The surface this binder covers is mostly helical, with nonpolar patches set among charged side chains and loops along its edges. It belongs to a putative pterin-4-alpha-carbinolamine dehydratase from Rhodospirillales, and the binder is a nanobody of 125 residues. Every structure and every change in binding described here comes from a computational model judging predicted interfaces, and none is measured.

Target sequence: MSDRLVGAHRQTALKELHGWSEVLERDAIRKTYHFADFPAAWGFMNQVALLAEKTGHHPEWFNDLGRVEVILYTRSADAVTPADIEFAHRLDQMAPLHDR

Starting nanobody: QVQLQESGGGLVQAGGSLRLSCAASGGTFSIIAMGWFRQAPGKEREFVAASFESSTFTYYADSVRGRFTISRDNAKNTVYLEMNSLKPEDTAVYYCAADTDLKTLGSRPESYEFWGQGTQVTVSS

A model of the two together, with the target as the first chain:
Amino acid sequence: MSDRLVGAHRQTALKELHGWSEVLERDAIRKTYHFADFPAAWGFMNQVALLAEKTGHHPEWFNDLGRVEVILYTRSADAVTPADIEFAHRLDQMAPLHDR
Amino acid sequence: QVQLQESGGGLVQAGGSLRLSCAASGGTFSIIAMGWFRQAPGKEREFVAASFESSTFTYYADSVRGRFTISRDNAKNTVYLEMNSLKPEDTAVYYCAADTDLKTLGSRPESYEFWGQGTQVTVSS
Repeated sequence: MSDRLVGAHRQTALKELHGWSEVLERDAIRKTYHFADFPAAWGFMNQVALLAEKTGHHPEWFNDLGRVEVILYTRSADAVTPADIEFAHRLDQMAPLHDR
Repeated sequence: QVQLQESGGGLVQAGGSLRLSCAASGGTFSIIAMGWFRQAPGKEREFVAASFESSTFTYYADSVRGRFTISRDNAKNTVYLEMNSLKPEDTAVYYCAADTDLKTLGSRPESYEFWGQGTQVTVSS
């Protein structure tokens, strides 16, 4: 709660992200990534899983063939914090160019 | 074990400027966040500013926004705090802080795992 990203800091952080949007009626952000096929999507998900374990920050996500939907929020704050913004940037660095 | 070393503190007249530096060493982990806190005598440690490894946005306490600028050199694992238009109320020990995970990153001291020993900033009227 106290680490919740709000106001001008929140708006600035979201403007610097590409393709991320706020989730309706939740304090969370989301993005959908598109891959050529399932092996490519699965490769991305494996990289994200390793990042999540290394950093202690885990997404909510869904995969359907070449599509991966990701939702980010900080569970301990029940809100978007700077940790979610940093994690989102790292995910985009792993993604195909068209989704960056 | 990450070790943090602050420098650049000192005595300055109100309206003046100082630049603080904090260099990180000794760690094998990525330093994901680096920031500054301050503690005046008889007060709790309070957030000043933070910067992040991948994000370009910077995060400031309301009391310093517009006067202080945080910047980061990832190649050197060093964070800087440019302090302008200093006021007597800015007198404090300034602490560098760092974190290597994404469990929580924010304005609370509890979000940061590693701390420097601090550098004194004194603003005279």

Numbering runs sequentially along each chain and follows no antibody scheme. Of the nanobody's three binding loops, CDR2 lies against the target helices bearing Glu16 and Glu86, CDR3 reaches from target Thr55 across to Asp3, and CDR1 makes little contact. Each variant carries one substitution in the nanobody and is compared with the incumbent, the best design so far, beginning with the starting sequence.

Problem: Choose one label for the predicted effect of p.Phe57Tyr in CDR2: beneficial, detrimental or neutral.

Solution: Detrimental. The binder's Phe57 rests on target Ala13, Pro82 and Ile85, and its backbone hydrogen-bonds to Glu16. With tyrosine, the model cannot place the nanobody reliably. The added hydroxyl may point into nonpolar surroundings, where it would shed water without finding a partner.

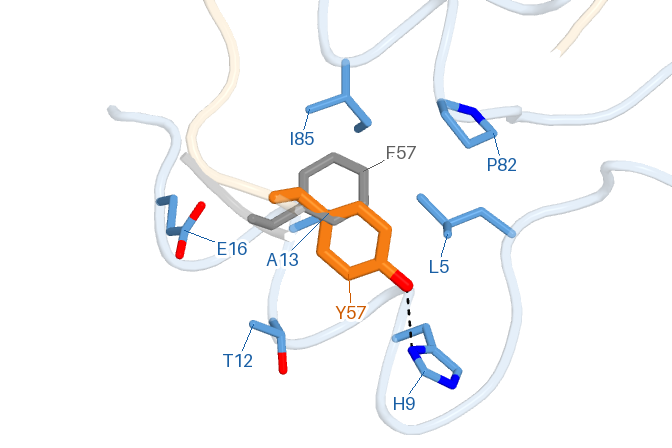
The p.Phe57Tyr substitution, with the old side chain in gray, the new one in orange, and target residues including Ala13, Pro82 and Ile85 in blue. Here and below, any dashes link polar atoms that lie close in one sampled model; the text follows the consensus of the predictions, so the two can differ.

Problem: True or false: p.Gly106Pro in CDR3 strengthens predicted binding.

Solution: False; predicted binding gets weaker. The binder's Gly106 only grazes target Asp3 and Pro82, and the variant has no dependable pose. Such faint contacts explain little, but glycine permits backbone angles that proline forbids, so the loop's shape may suffer.

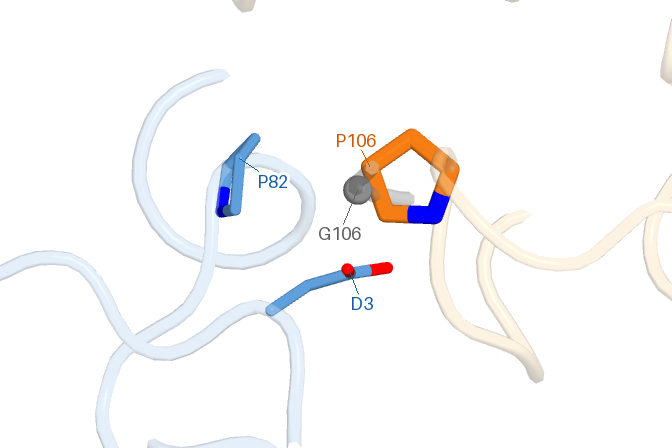
The p.Gly106Pro substitution beside target Asp3 and Pro82.

Problem: Is the p.Ser55Thr variant, in CDR2, a predicted improvement over the incumbent?

Solution: No, it is a step backward. The binder's Ser55 hydrogen-bonds to target Glu86 through both backbone and side chain, and leans on His89. Threonine keeps a hydroxyl, yet the pose becomes uncertain. Its extra methyl may crowd the site or turn that hydroxyl away.

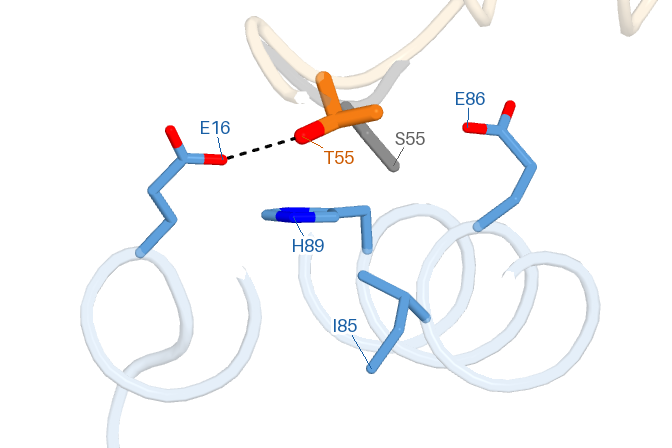
The p.Ser55Thr substitution near target Glu86 and His89.

Problem: Is p.Ser55Phe, at the same position, expected to be beneficial, detrimental or neutral?

Solution: Strongly detrimental, with no trustworthy pose. Phenylalanine removes the hydroxyl that bonds to target Glu86 and adds a large ring. Together with the threonine result, this suggests a tight polar site.

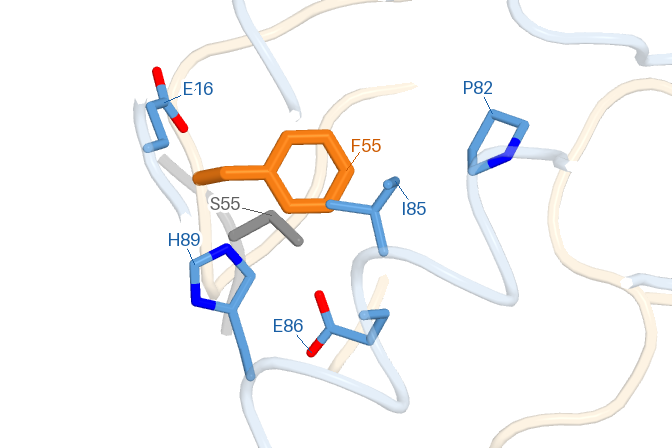
The p.Ser55Phe substitution with target Glu16, Glu86 and His89.

Problem: True or false: the model expects p.Phe52Val in CDR2 to strengthen binding.

Solution: False; expected binding gets much weaker. The binder's Phe52 lies against target Pro82, a favorable pairing of an aromatic ring with a proline ring. The variant finds no settled position, perhaps because valine is too short to cover the proline or support its own loop.

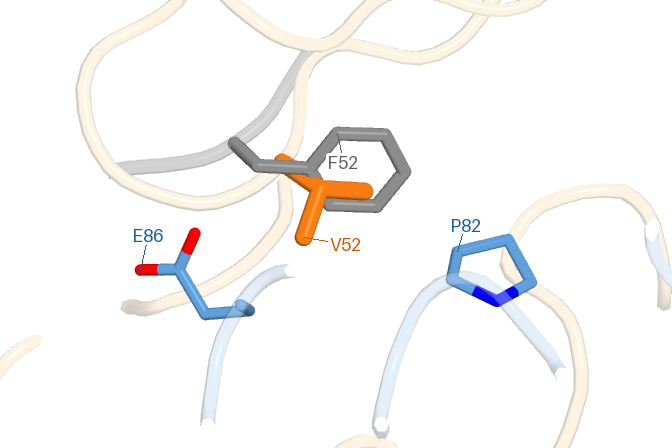
The p.Phe52Val variant laid onto the earlier design's pose, with target Pro82 and Glu86.

Problem: Does the p.Ser54Ile variant, in CDR2, improve on the incumbent's predicted binding?

Solution: Yes, it is an improvement. The binder's Ser54 hydrogen-bonds to target Glu86 through backbone and side chain. Isoleucine keeps only the backbone bond but packs against target His89, Arg90 and Gln93, while binder Tyr59 loses touch with Pro82. Even polar residues have carbon-rich stretches, and covering these seems worth more than an exposed hydrogen bond. Ile54 is carried forward.

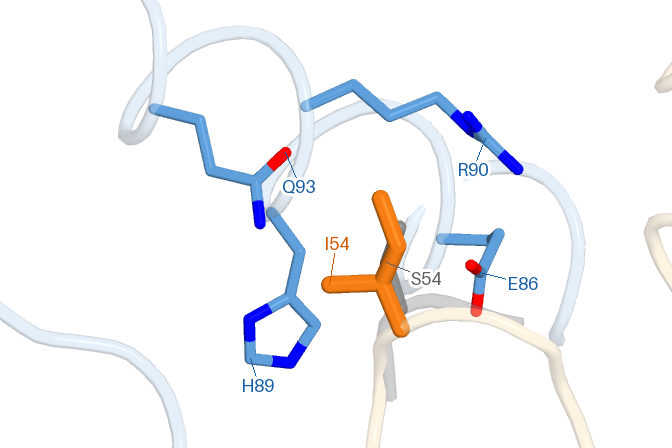
The p.Ser54Ile substitution with target Glu86, His89, Arg90 and Gln93.

Problem: Pick a label for the computed effect of p.Lys103Tyr in CDR3: beneficial, detrimental or neutral.

Solution: Detrimental, by a wide margin. The binder's Lys103 rests on target Gly56, and tyrosine leaves the docking unresolved. That lone contact does not account for so large a loss, though a rigid ring may fit this loop edge less easily than a flexible, charged chain.

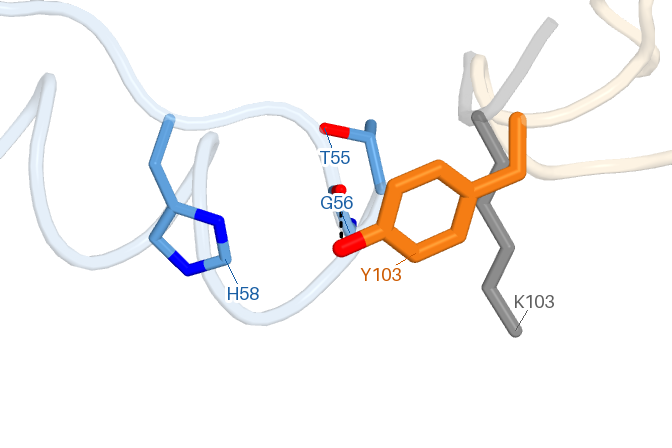
The p.Lys103Tyr substitution near target Thr55, Gly56 and His58.

Problem: True or false: p.Phe57Trp in CDR2 strengthens modelled binding.

Solution: True, modelled binding improves. Tryptophan keeps phenylalanine's contacts with target Ala13, Pro82 and Ile85 and the backbone bond to Glu16. It also packs against Leu5 and Glu16 and hydrogen-bonds to Glu86, although binder Ile54 and Ser55 lose their backbone bonds to that glutamate. The indole NH is placed differently from tyrosine's hydroxyl, which may let it find a partner while the rings cover the nonpolar patch. Trp57 joins Ile54 in the incumbent.

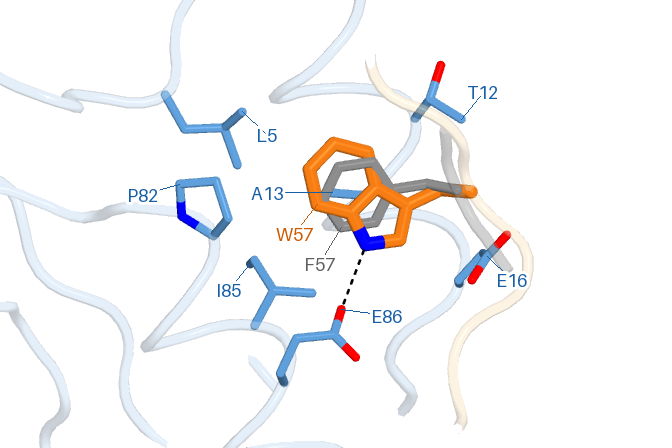
The p.Phe57Trp substitution among target Leu5, Ala13, Glu16, Pro82, Ile85 and Glu86.

Problem: Is the p.Tyr59Asn variant, in CDR2, predicted to improve on the incumbent?

Solution: No, it is a long step backward. The binder's Tyr59 packs against target His9, and with asparagine no clear arrangement emerges. A short polar amide probably cannot replace the broad face of the ring.

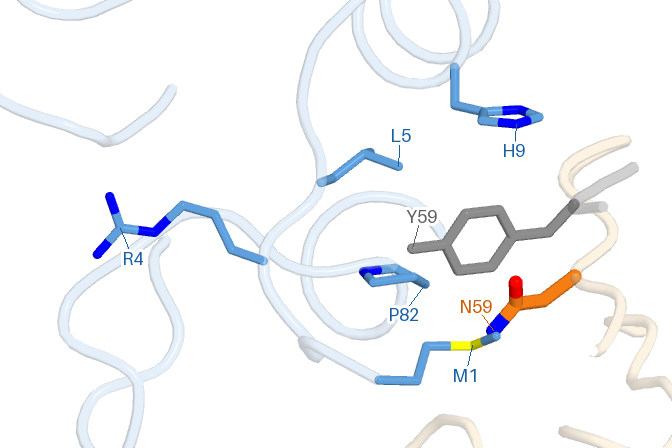
The p.Tyr59Asn substitution near target Leu5, His9 and Pro82.

Problem: Which label fits the prediction for p.Ile54Ser, which restores the starting residue: beneficial, detrimental or neutral?

Solution: Heavily detrimental. Serine regains both hydrogen bonds to target Glu86, and binder Ser55 recovers its backbone bond. But the packing of position 54 against target His89, Arg90 and Gln93 disappears, binder Phe52 and Trp57 lose their contacts with Glu86, and binder Glu53 comes close to that like charge. Isoleucine thus appears to help both directly and by arranging its neighbors.

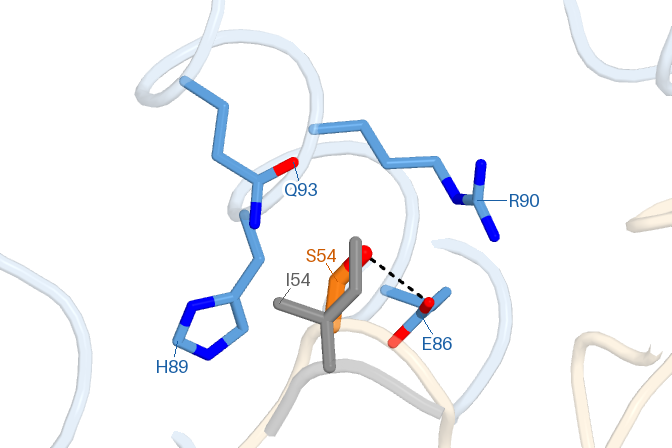
The p.Ile54Ser substitution with target Glu86, His89, Arg90 and Gln93.

Problem: True or false: p.Ser107Lys in CDR3 is predicted to tighten binding.

Solution: True, predicted binding improves. Both serine and lysine hydrogen-bond to target Asp3 through the binder's backbone, so the contacts do not explain the gain. A positive charge near the aspartate may help at longer range. The incumbent now carries Ile54, Trp57 and Lys107.

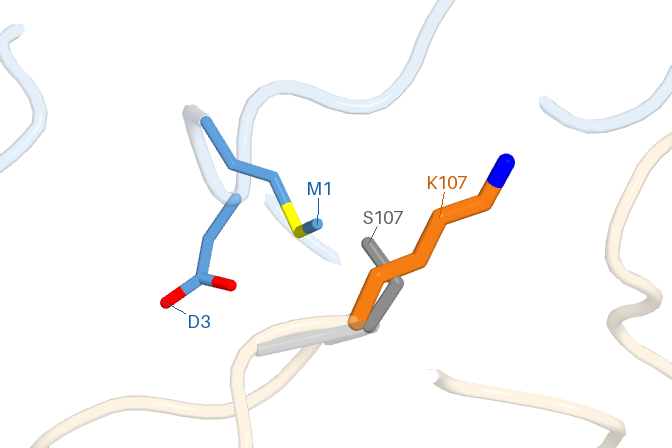
The p.Ser107Lys substitution beside target Met1 and Asp3.

Problem: In the model, is the p.Ile31Leu variant, in CDR1, an improvement over the incumbent?

Solution: No, it falls behind. Neither side chain touches the target consistently, and binder Trp57 even gains packing against target His9 and Glu16. The contacts offer no reason for the loss; the different branching might disturb the nanobody's own loops.

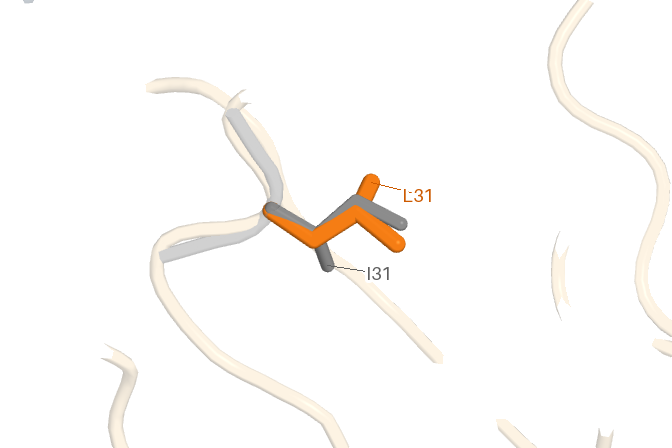
The p.Ile31Leu substitution, with no target residue close enough to be drawn.

Problem: Label the expected effect of p.Ser55Lys in CDR2: beneficial, detrimental or neutral.

Solution: Severely detrimental. The binder's Ser55 still hydrogen-bonds to target Glu86 and touches His89. Lysine could in principle pair with the glutamate, but the model reaches no convincing complex. As with threonine and phenylalanine, the likely trouble is anything larger than serine.

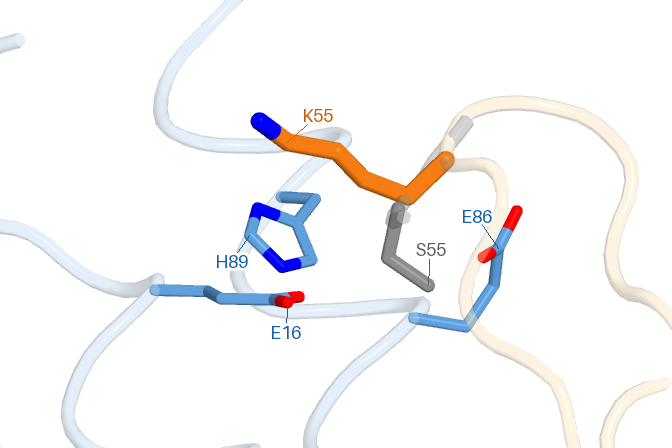
The p.Ser55Lys substitution near target Glu16, Glu86 and His89.

Problem: True or false: p.Leu102Ser in CDR3 strengthens computed binding.

Solution: False; computed binding gets far weaker. The binder's Leu102 nestles among target Thr55, His57, Ala83, Glu86 and Phe87, while its backbone hydrogen-bonds to His57 and to the backbone of Thr55. The serine variant has no reliable pose, presumably because a small polar side chain leaves this pocket unfilled.

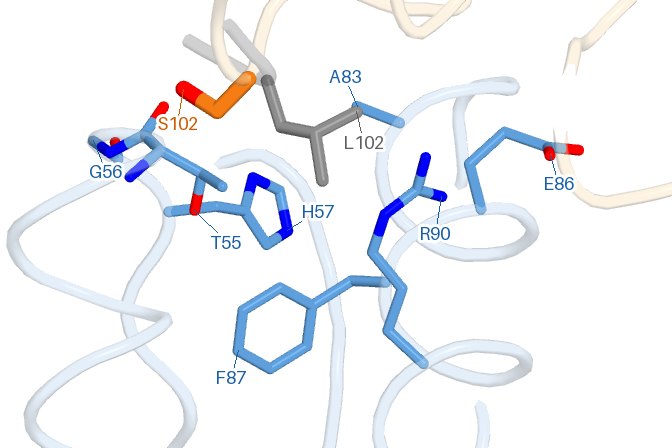
The p.Leu102Ser variant laid onto the earlier design's pose, with target Thr55, His57, Ala83, Glu86 and Phe87.

Problem: Is the p.Trp57Ile variant, in CDR2, expected to improve on the incumbent?

Solution: No, it is a large step backward. Of all tryptophan's contacts, isoleucine retains only target Ala13. Binder Ser55 regains its backbone bond to target Glu86 but loses His89, binder Ile54 loses Gln93, and the binder's framework residue Tyr60 loses its backbone bond to His9. Being nonpolar is apparently not enough, since the patch seems to need a broad ring.

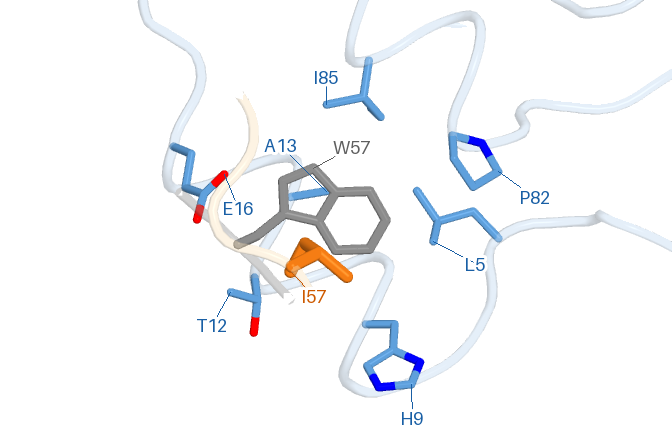
The p.Trp57Ile substitution among target Leu5, Ala13, Pro82 and Ile85.

Problem: Choose one label for the modelled effect of p.Trp57Phe, a return to the starting residue: beneficial, detrimental or neutral.

Solution: Detrimental. Phenylalanine here reaches the same target Leu5, Ala13, Pro82 and Ile85 and keeps the backbone bond to Glu16, but it cannot donate a side-chain hydrogen bond to Glu86. Binder Ile54 and Ser55 recover their backbone bonds to that glutamate without making up the difference. The comparison suggests that tryptophan's own hydrogen bond is part of its advantage.

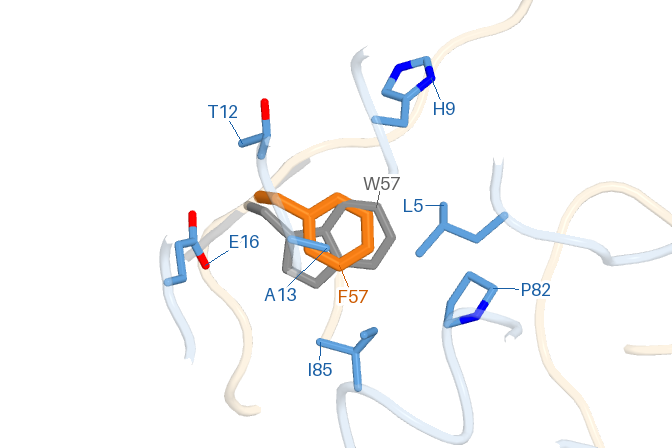
The p.Trp57Phe substitution with target Leu5, Ala13, Glu16, Pro82 and Ile85.

Problem: True or false: p.Leu102Val in CDR3 is expected to strengthen binding.

Solution: False; expected binding drops sharply, and the pose is left in doubt. Valine is nonpolar, but it is a carbon shorter than leucine and branches next to the backbone. Like serine, it probably cannot fill the pocket lined by target His57, Ala83 and Phe87.

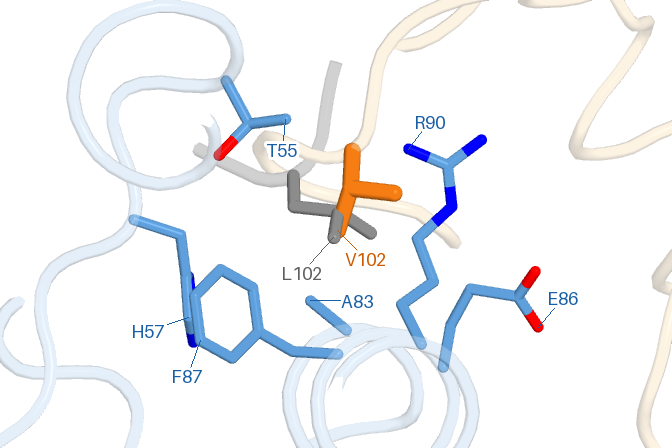
The p.Leu102Val substitution near target Thr55, His57, Ala83 and Phe87.

Problem: Is the p.Lys107Trp variant, in CDR3, a predicted improvement over the incumbent?

Solution: No, it is far behind. Tryptophan keeps the backbone bond to target Asp3, adds a bond to the backbone of Ser2, and packs against Ser2, Asp3, Arg4, Leu5 and Pro82. However, the positive charge is gone, and binder Trp57 loses its bond to target Glu86 as binder Ser55 regains a backbone bond there. The new bulk may shift the nanobody at a cost that its added contacts cannot repay.

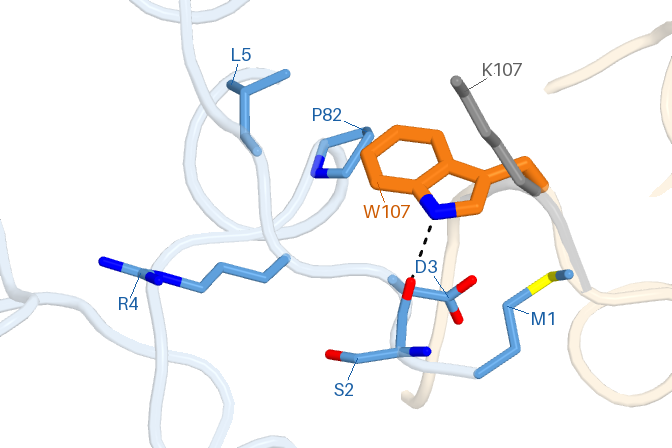
The p.Lys107Trp substitution with target Ser2, Asp3, Arg4, Leu5 and Pro82.

The best design overall carries p.Ser54Ile, p.Phe57Trp and p.Ser107Lys. Its interface is modelled with confidence, and its predicted binding is far better than that of the starting nanobody.

Final nanobody: QVQLQESGGGLVQAGGSLRLSCAASGGTFSIIAMGWFRQAPGKEREFVAASFEISTWTYYADSVRGRFTISRDNAKNTVYLEMNSLKPEDTAVYYCAADTDLKTLGKRPESYEFWGQGTQVTVSS

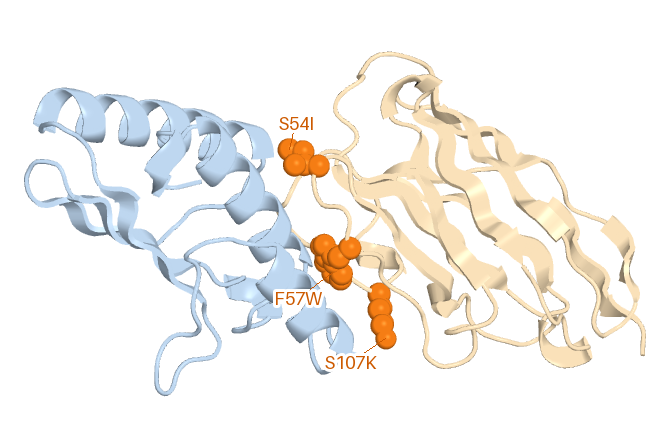
The whole final complex, with the target in pale blue, the binder in pale orange and the side chains that differ from the start as orange spheres.

What, then, does this target want from a binder? The predictions favor two nonpolar anchors: tryptophan at binder position 57, covering target Leu5, Ala13, Pro82 and Ile85 while bonding to Glu86, and leucine at 102, filling the pocket by target His57, Ala83 and Phe87. Around them, they favor aromatic rings at binder positions 52 and 59 against target Pro82 and His9, isoleucine at 54 against target Arg90 and Gln93, and a small serine at 55 for target Glu86. In CDR3 they prefer lysine at 103 and 107 and glycine at 106. Salt bridges from binder Glu53 to target Arg90 and from binder Arg108 to target Asp3 also appear in the final model, though no variant tests them.

The predictions disfavor shrinking the anchors or their aromatic neighbors, enlarging binder Ser55, stiffening position 106 with proline, and putting bulky rings at 103 or 107. Even conservative swaps, such as tyrosine at 57 or leucine at 31, carry a predicted cost, and extra contacts appear to be worth having only when the rest of the interface stays well seated.